Researcher: The target is a Big-1 domain-containing protein from a Planctomycetales bacterium.

Target sequence: MSRFLSTSLIVAISLLVGCSSTPDGQRPVAKTEVTVNYKGKPVEGATITFVASDDKHPAFGITDANGKAWITTYTPGDGAIVTAHMVSITKMQLDPKGNREVKDQEDPEYDPTAPPNMAPPKNMLPNKYQLVTTSGLKAEIKQIDKNEVTFDLDD

Starting minibinder: SVRRRIFRIFYRIMEEKGGEFNPEVQEEFLRRMEEEGFSEEDLEIFIDMIPYMPYYSKYFDRYFRRRR

Predicted complex (target, then binder):
Amino acid sequence: MSRFLSTSLIVAISLLVGCSSTPDGQRPVAKTEVTVNYKGKPVEGATITFVASDDKHPAFGITDANGKAWITTYTPGDGAIVTAHMVSITKMQLDPKGNREVKDQEDPEYDPTAPPNMAPPKNMLPNKYQLVTTSGLKAEIKQIDKNEVTFDLDD
Amino acid sequence: SVRRRIFRIFYRIMEEKGGEFNPEVQEEFLRRMEEEGFSEEDLEIFIDMIPYMPYYSKYFDRYFRRRR
């Protein structure tokens, strides 16, 4: 009777394949490429920020000459957290006046909270896209080989 | 202040790595913020500063140069 020995171990375990083995406190990410157009033209040098709806760790990318950016969260090029994100997009450039020092409080560009001798940059995209909370831009990132997200911005 | 702590981290990274705010710099920045125990509220402040970071890095020598 004891001959019926079933070492049927629960062996259905160990499909760790593709399971993210993230460092403590990190979320699963998926490769993400963003394309940014403004008035139908690609935007070079735009800064893209992703903030997950349930995690404050930002993701970041800067667009190339074709208006495309790979997103980074933890390790360069790893993508964005697999969830919904709020997104902001800006293109900060040197204002021509930004090559000069801002020397005193009567200068209209004076900002006591900014680093010394820094004039504020000019945003070349509509300011409505500057904050993730008010931009209206969103991305839903899925666990697939590559997420491709396009933002067509306008005035 | 949190902004001052953020600028200090930024300054150190720019001194060590040089020039451009890019994904490698951002990753290092966030790693140091985690090591220094920044909160989620502190991260919100950093998020609002990200749009300016490429500009700050471009003019680092002019505006953040180390002094005694």

Modeller: Every structure and every verdict on binding here is computed, not measured.

Researcher: What happens with I45V and D48E in the binder's third helix?

Modeller: The modelled interface improves, and this variant becomes the incumbent. Position 45 has no lasting contact either way, and E48, like D48, only grazes the target's L131. Binder Y63 gains a hydrogen bond to target N99, but neither substitution clearly accounts for the gain.

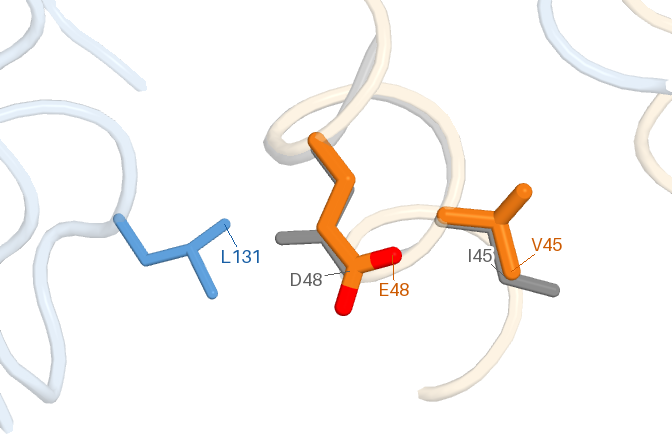
D48E and I45V with target L131, showing old side chains in gray, new ones in orange and target residues in blue. Dashes in these pictures mark polar contacts in a single prediction; only those that persist from model to model count as bonds in the text.

Researcher: And R3M, in the first helix?

Modeller: It is predicted to weaken binding greatly. R3 rests against the target's P112, whereas methionine finds no stable partner. Binder P54 and Y63 also lose their packing on target F60 and M118, so arginine may help position the binder as a whole.

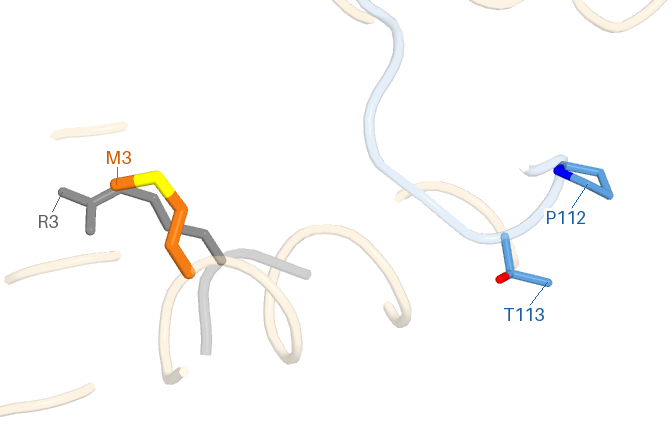
R3M with target P112 and T113.

Researcher: What about Y55L, Y59M and F64E, further along the third helix?

Modeller: That variant is inferior by the score. L55 keeps most of the tyrosine's partners but trades the target's M118 for M92, and M59 moves from target L94 to P115 and M118. E64 gives up phenylalanine's packing on target P115, P116 and M118. A charge plausibly suits that nonpolar loop poorly, though all three substitutions are suspects.

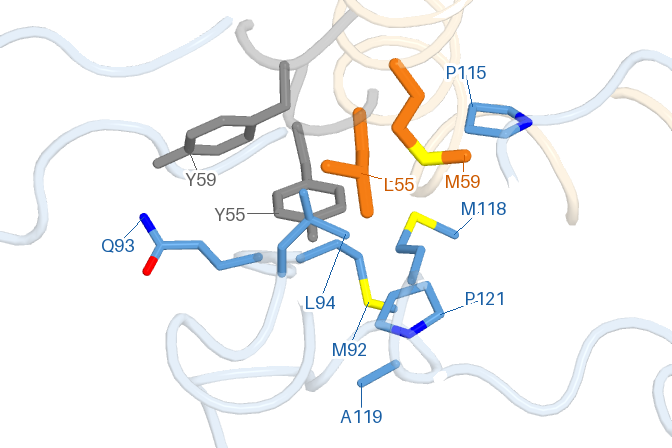
Y55L and Y59M with target M92, L94, P115, M118 and P121.

Researcher: How do P54H and Y56Q fare in the same helix?

Modeller: The modelled interaction gets much weaker. H54 keeps the target's I62 but loses F60. Y56 hydrogen-bonds to the backbone of target T113 and A114 and packs along them, P115 and M118, while glutamine merely brushes the last two. Losing the ring's broad surface may matter, but its effect is not separable from that of H54.

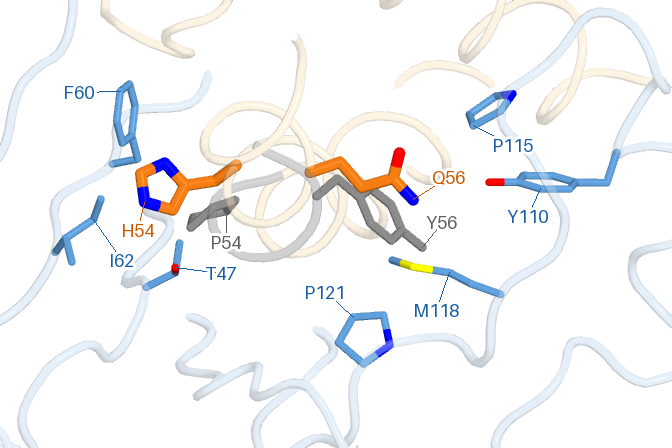
Y56Q and P54H with target F60, I62, P115 and M118.

Researcher: Suppose that helix takes P51L and Y63A.

Modeller: The binder is far less likely to bind, by the model, and has no reliable placement. In the incumbent, P51 sits on the target's T90, while Y63 hydrogen-bonds to target N99 and lies against M118. Leucine could crowd the first site, and alanine cannot supply the second's contacts; either might be responsible.

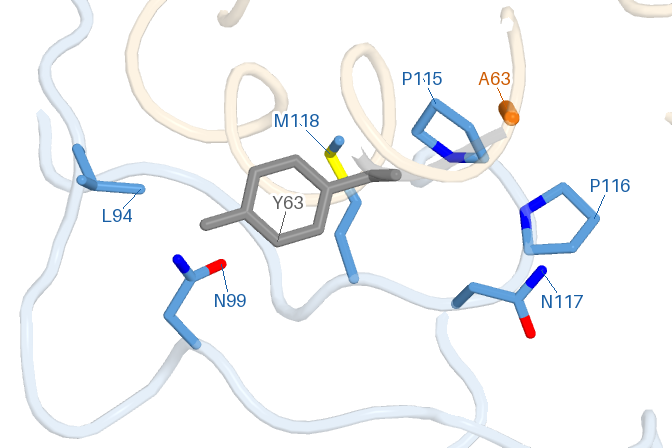
Y63A, overlaid on the earlier design's pose, with target N99 and M118.

Researcher: What does I50Y do alone?

Modeller: The modelled interface deteriorates sharply, leaving the binder's position uncertain. I50, in the third helix, nestles against the target's P58 and F60. A long ring with a polar tip probably does not fit where the compact isoleucine does.

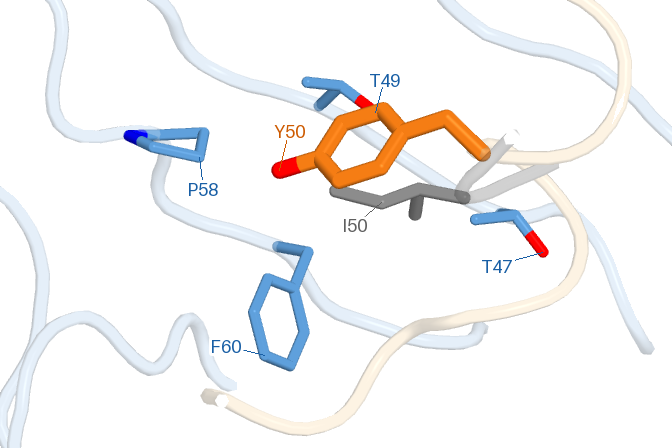
I50Y with target P58 and F60.

Researcher: And Q26M, in the second helix?

Modeller: This is predicted to strengthen binding, and it joins the incumbent. Methionine gives up glutamine's hydrogen bond to the backbone of target P58 but still packs on F60, and binder P23 gains target P76. Nonpolar packing against the phenylalanine ring seems worth more here than the hydrogen bond.

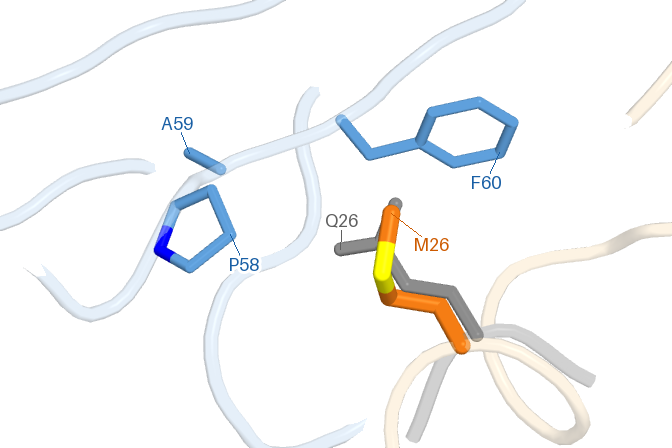
Q26M with target P58, A59 and F60.

Researcher: What about S39G, in the loop before the third helix, with P54V?

Modeller: The score is about level, so the incumbent stays. Neither residue at 39 holds on to the target. P54 touches the target's T47, F60 and I62, and valine only I62. The binder shifts, and its P51 picks up target T47 and M92, perhaps offsetting losses around F60.

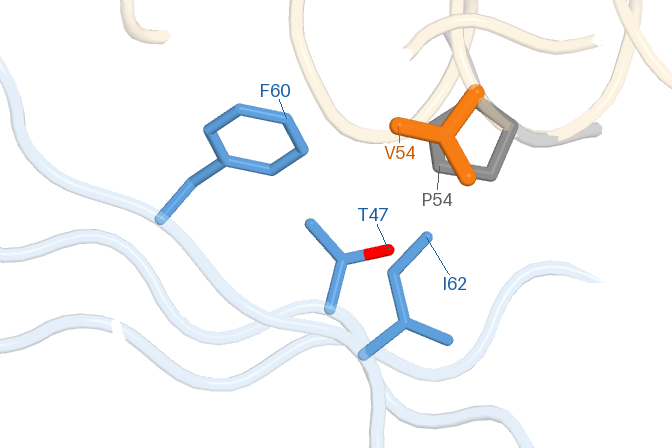
P54V with target T47, F60 and I62.

Researcher: And P54V by itself?

Modeller: Predicted binding is again essentially unchanged, and the substitution is not kept. Valine retains only the target's I62, and binder I50 leaves target F60, while binder P51 and Y56 gain target M92 and P121 respectively. Either small nonpolar residue appears acceptable at 54.

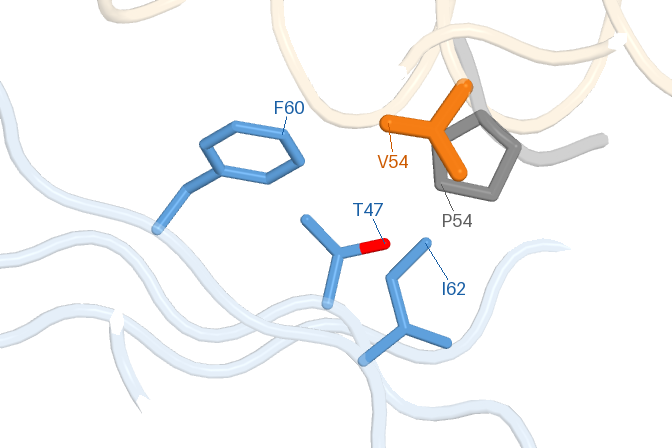
P54V alone, with target T47, F60 and I62.

Researcher: What if P54V comes with the reversion M26Q?

Modeller: The modelled interaction gets weaker. Q26 recovers its hydrogen bond to the backbone of target P58 and packs on P58 and F60, while binder L30 loses P58. V54 touches target F60 and I62. Since P54V alone is neutral, glutamine is the likely cause.

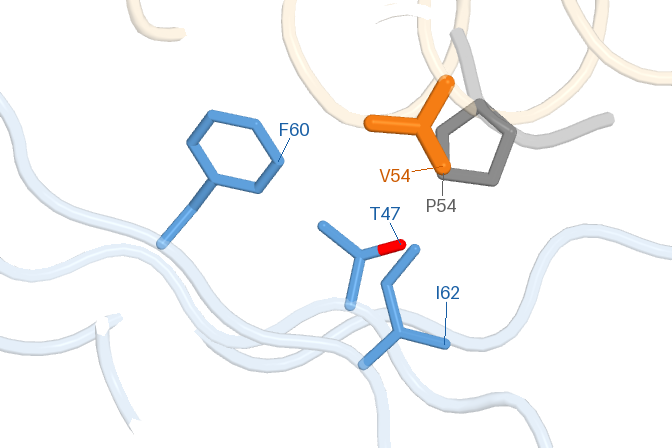
P54V in the variant with M26Q, beside target T47, F60 and I62.

Researcher: How about P51A, Y55Q and Y59I, all in the third helix?

Modeller: They are predicted to weaken binding severely, and no dependable complex emerges. In the incumbent, P51 meets the target's T90, Y55 spreads across target M92, Q93, L94, M118 and P121, and Y59 touches L94. Removing so much ring surface could explain it, without singling out one position.

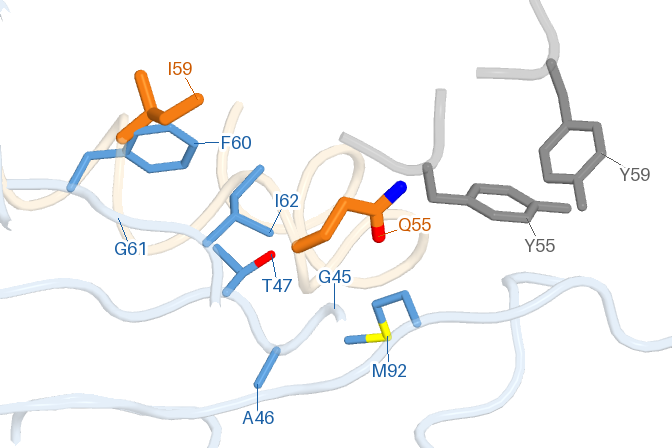
Y55Q and Y59I, overlaid on the earlier design's pose, with target T47, F60, I62 and M92.

Researcher: And F21Y, L30I and I50V?

Modeller: This variant is far inferior by the score, with no trustworthy binding arrangement. F21, in a loop, normally lies on the target's F60; L30, in the second helix, on target H57 and P58; and I50 on P58 and F60. An added hydroxyl, a moved branch and a lost carbon are modest changes, but they converge on one patch, which may demand a close fit.

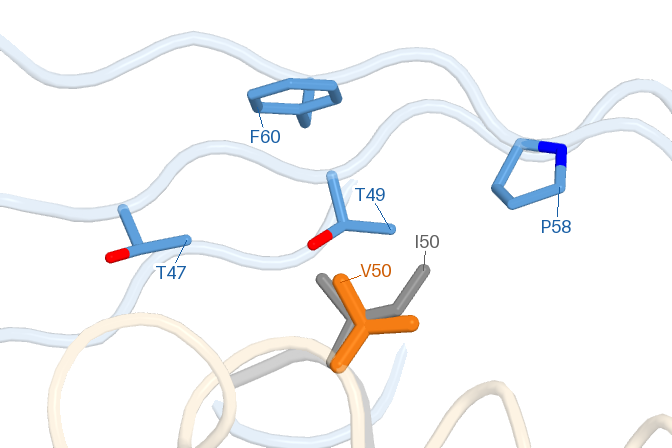
I50V with target T47, T49, P58 and F60.

Researcher: What does R67K do in the binder's tail?

Modeller: The modelled interaction hardly changes, so arginine stays. It only skims the target's Q105 and Y110, and lysine keeps the charge without any persistent contact. The position looks peripheral.

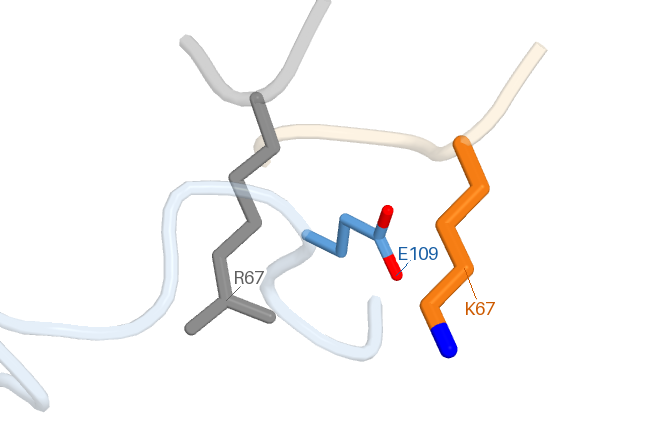
R67K with target E109, the old binder overlaid on the new pose.

Researcher: What about F7Y, P23A and P54V, one in each helix?

Modeller: This binder is more likely to bind, by the model, and becomes the incumbent. Y7 loses phenylalanine's contact with the target's P115, and V54 keeps only target I62. P23 touches target F60, T72 and P76, whereas A23 sits on T75 and P76. The binder shifts, bringing its M26, E27 and P51 onto target P58, H57 and T47 respectively. Alanine may allow this reseating, but its role is not isolated.

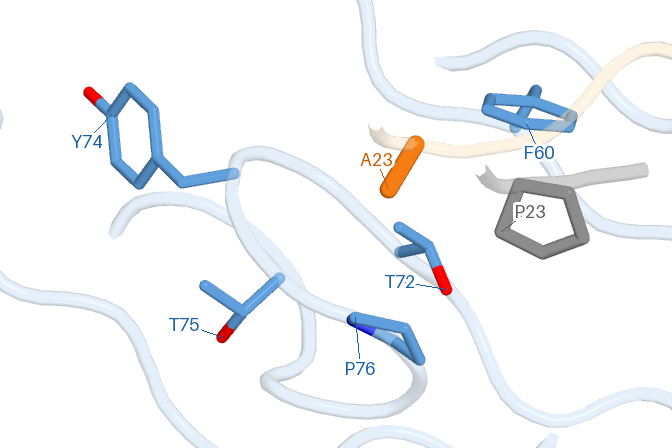
P23A with target F60, T72, T75 and P76.

Researcher: And from there, Y7L, A23L and E44Q?

Modeller: The modelled interface deteriorates greatly. Position 7 stays off the target, and Q44, in the third helix, goes from no regular contact to grazing the target's V132. L23 touches more than alanine does, adding target T72 and Y74. Yet the binder moves, its E27 losing target Y74 and its I50 losing P58. Leucine may wedge the second helix out of place, though the other substitutions could contribute.

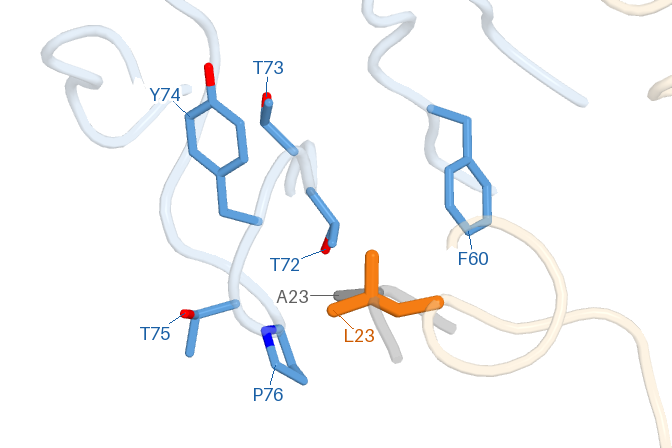
A23L with target T72, Y74, T75 and P76.

Researcher: What does M26D do?

Modeller: The modelled interaction becomes far weaker. Aspartate still touches the target's F60 but loses P58, and as the binder shifts, its E27 leaves target H57. A short, charged side chain is probably costly to bury on this nonpolar surface, consistent with methionine also outdoing glutamine.

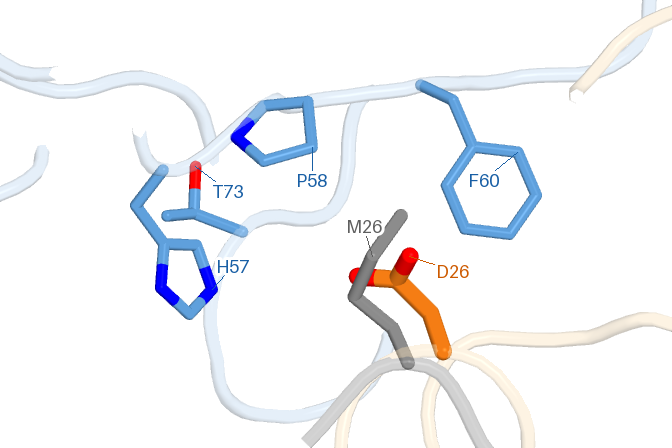
M26D with target H57, P58 and F60.

Researcher: And Y56M with K58Y, in the third helix?

Modeller: The pair is predicted to weaken binding, so the incumbent stays. M56 packs on the target's M118 in place of tyrosine's P121, and binder P51 loses target M92. Binder position 58 makes no sustained contact either way. That points tentatively to the loss of a ring suited to packing on proline.

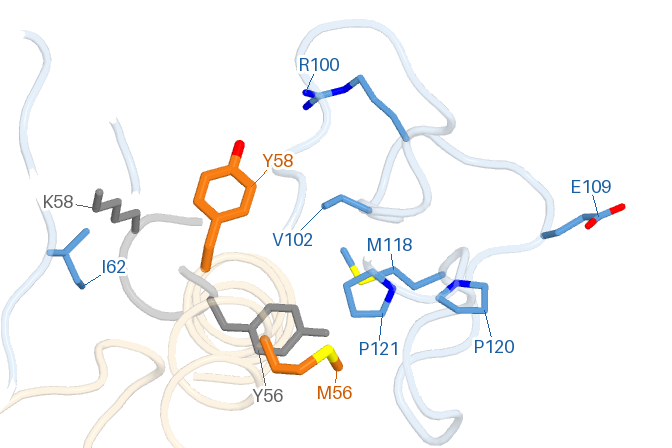
Y56M and K58Y with target M118, P120 and P121.

Researcher: Which design comes out best overall?

Modeller: The one carrying F7Y, P23A, Q26M, I45V, D48E and P54V. It is far superior to the start by the score, and its interface is predicted with confidence.

Final minibinder: SVRRRIYRIFYRIMEEKGGEFNAEVMEEFLRRMEEEGFSEEDLEVFIEMIPYMVYYSKYFDRYFRRRR

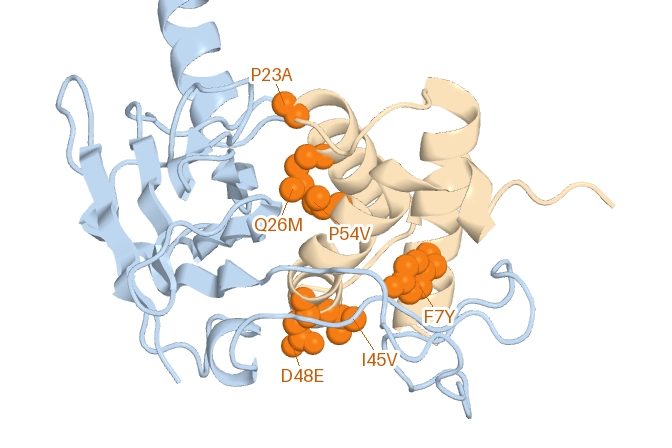
The whole final complex, with the target pale blue, the binder pale orange and side chains that differ from the start as orange spheres.

Researcher: What does this target want from a binder?

Modeller: The predictions favor close nonpolar packing around the target's P58 and F60, supplied by binder F21, M26, L30, I47 and I50. The clearest evidence is for methionine over polar or charged residues at 26, and isoleucine over tyrosine at 50. Alongside, binder E27 hydrogen-bonds to target H57, and a small residue at 23 appears to suit target T75 and P76.

They also favor rings on the neighboring surface: binder P51 on target T47, T90 and M92, and tyrosines at 52, 55, 56 and 63 covering target M92, M118 and P121, with Y52 hydrogen-bonding to target Q130. Most of that evidence comes from combined substitutions, and position 52 is never varied. Proline or valine serves at 54, against target I62.

The predictions argue against stripping those rings, adding bulk at 23 or 50, burying a charge at 26, or replacing R3 with methionine, even though R3 is not among the final contacts.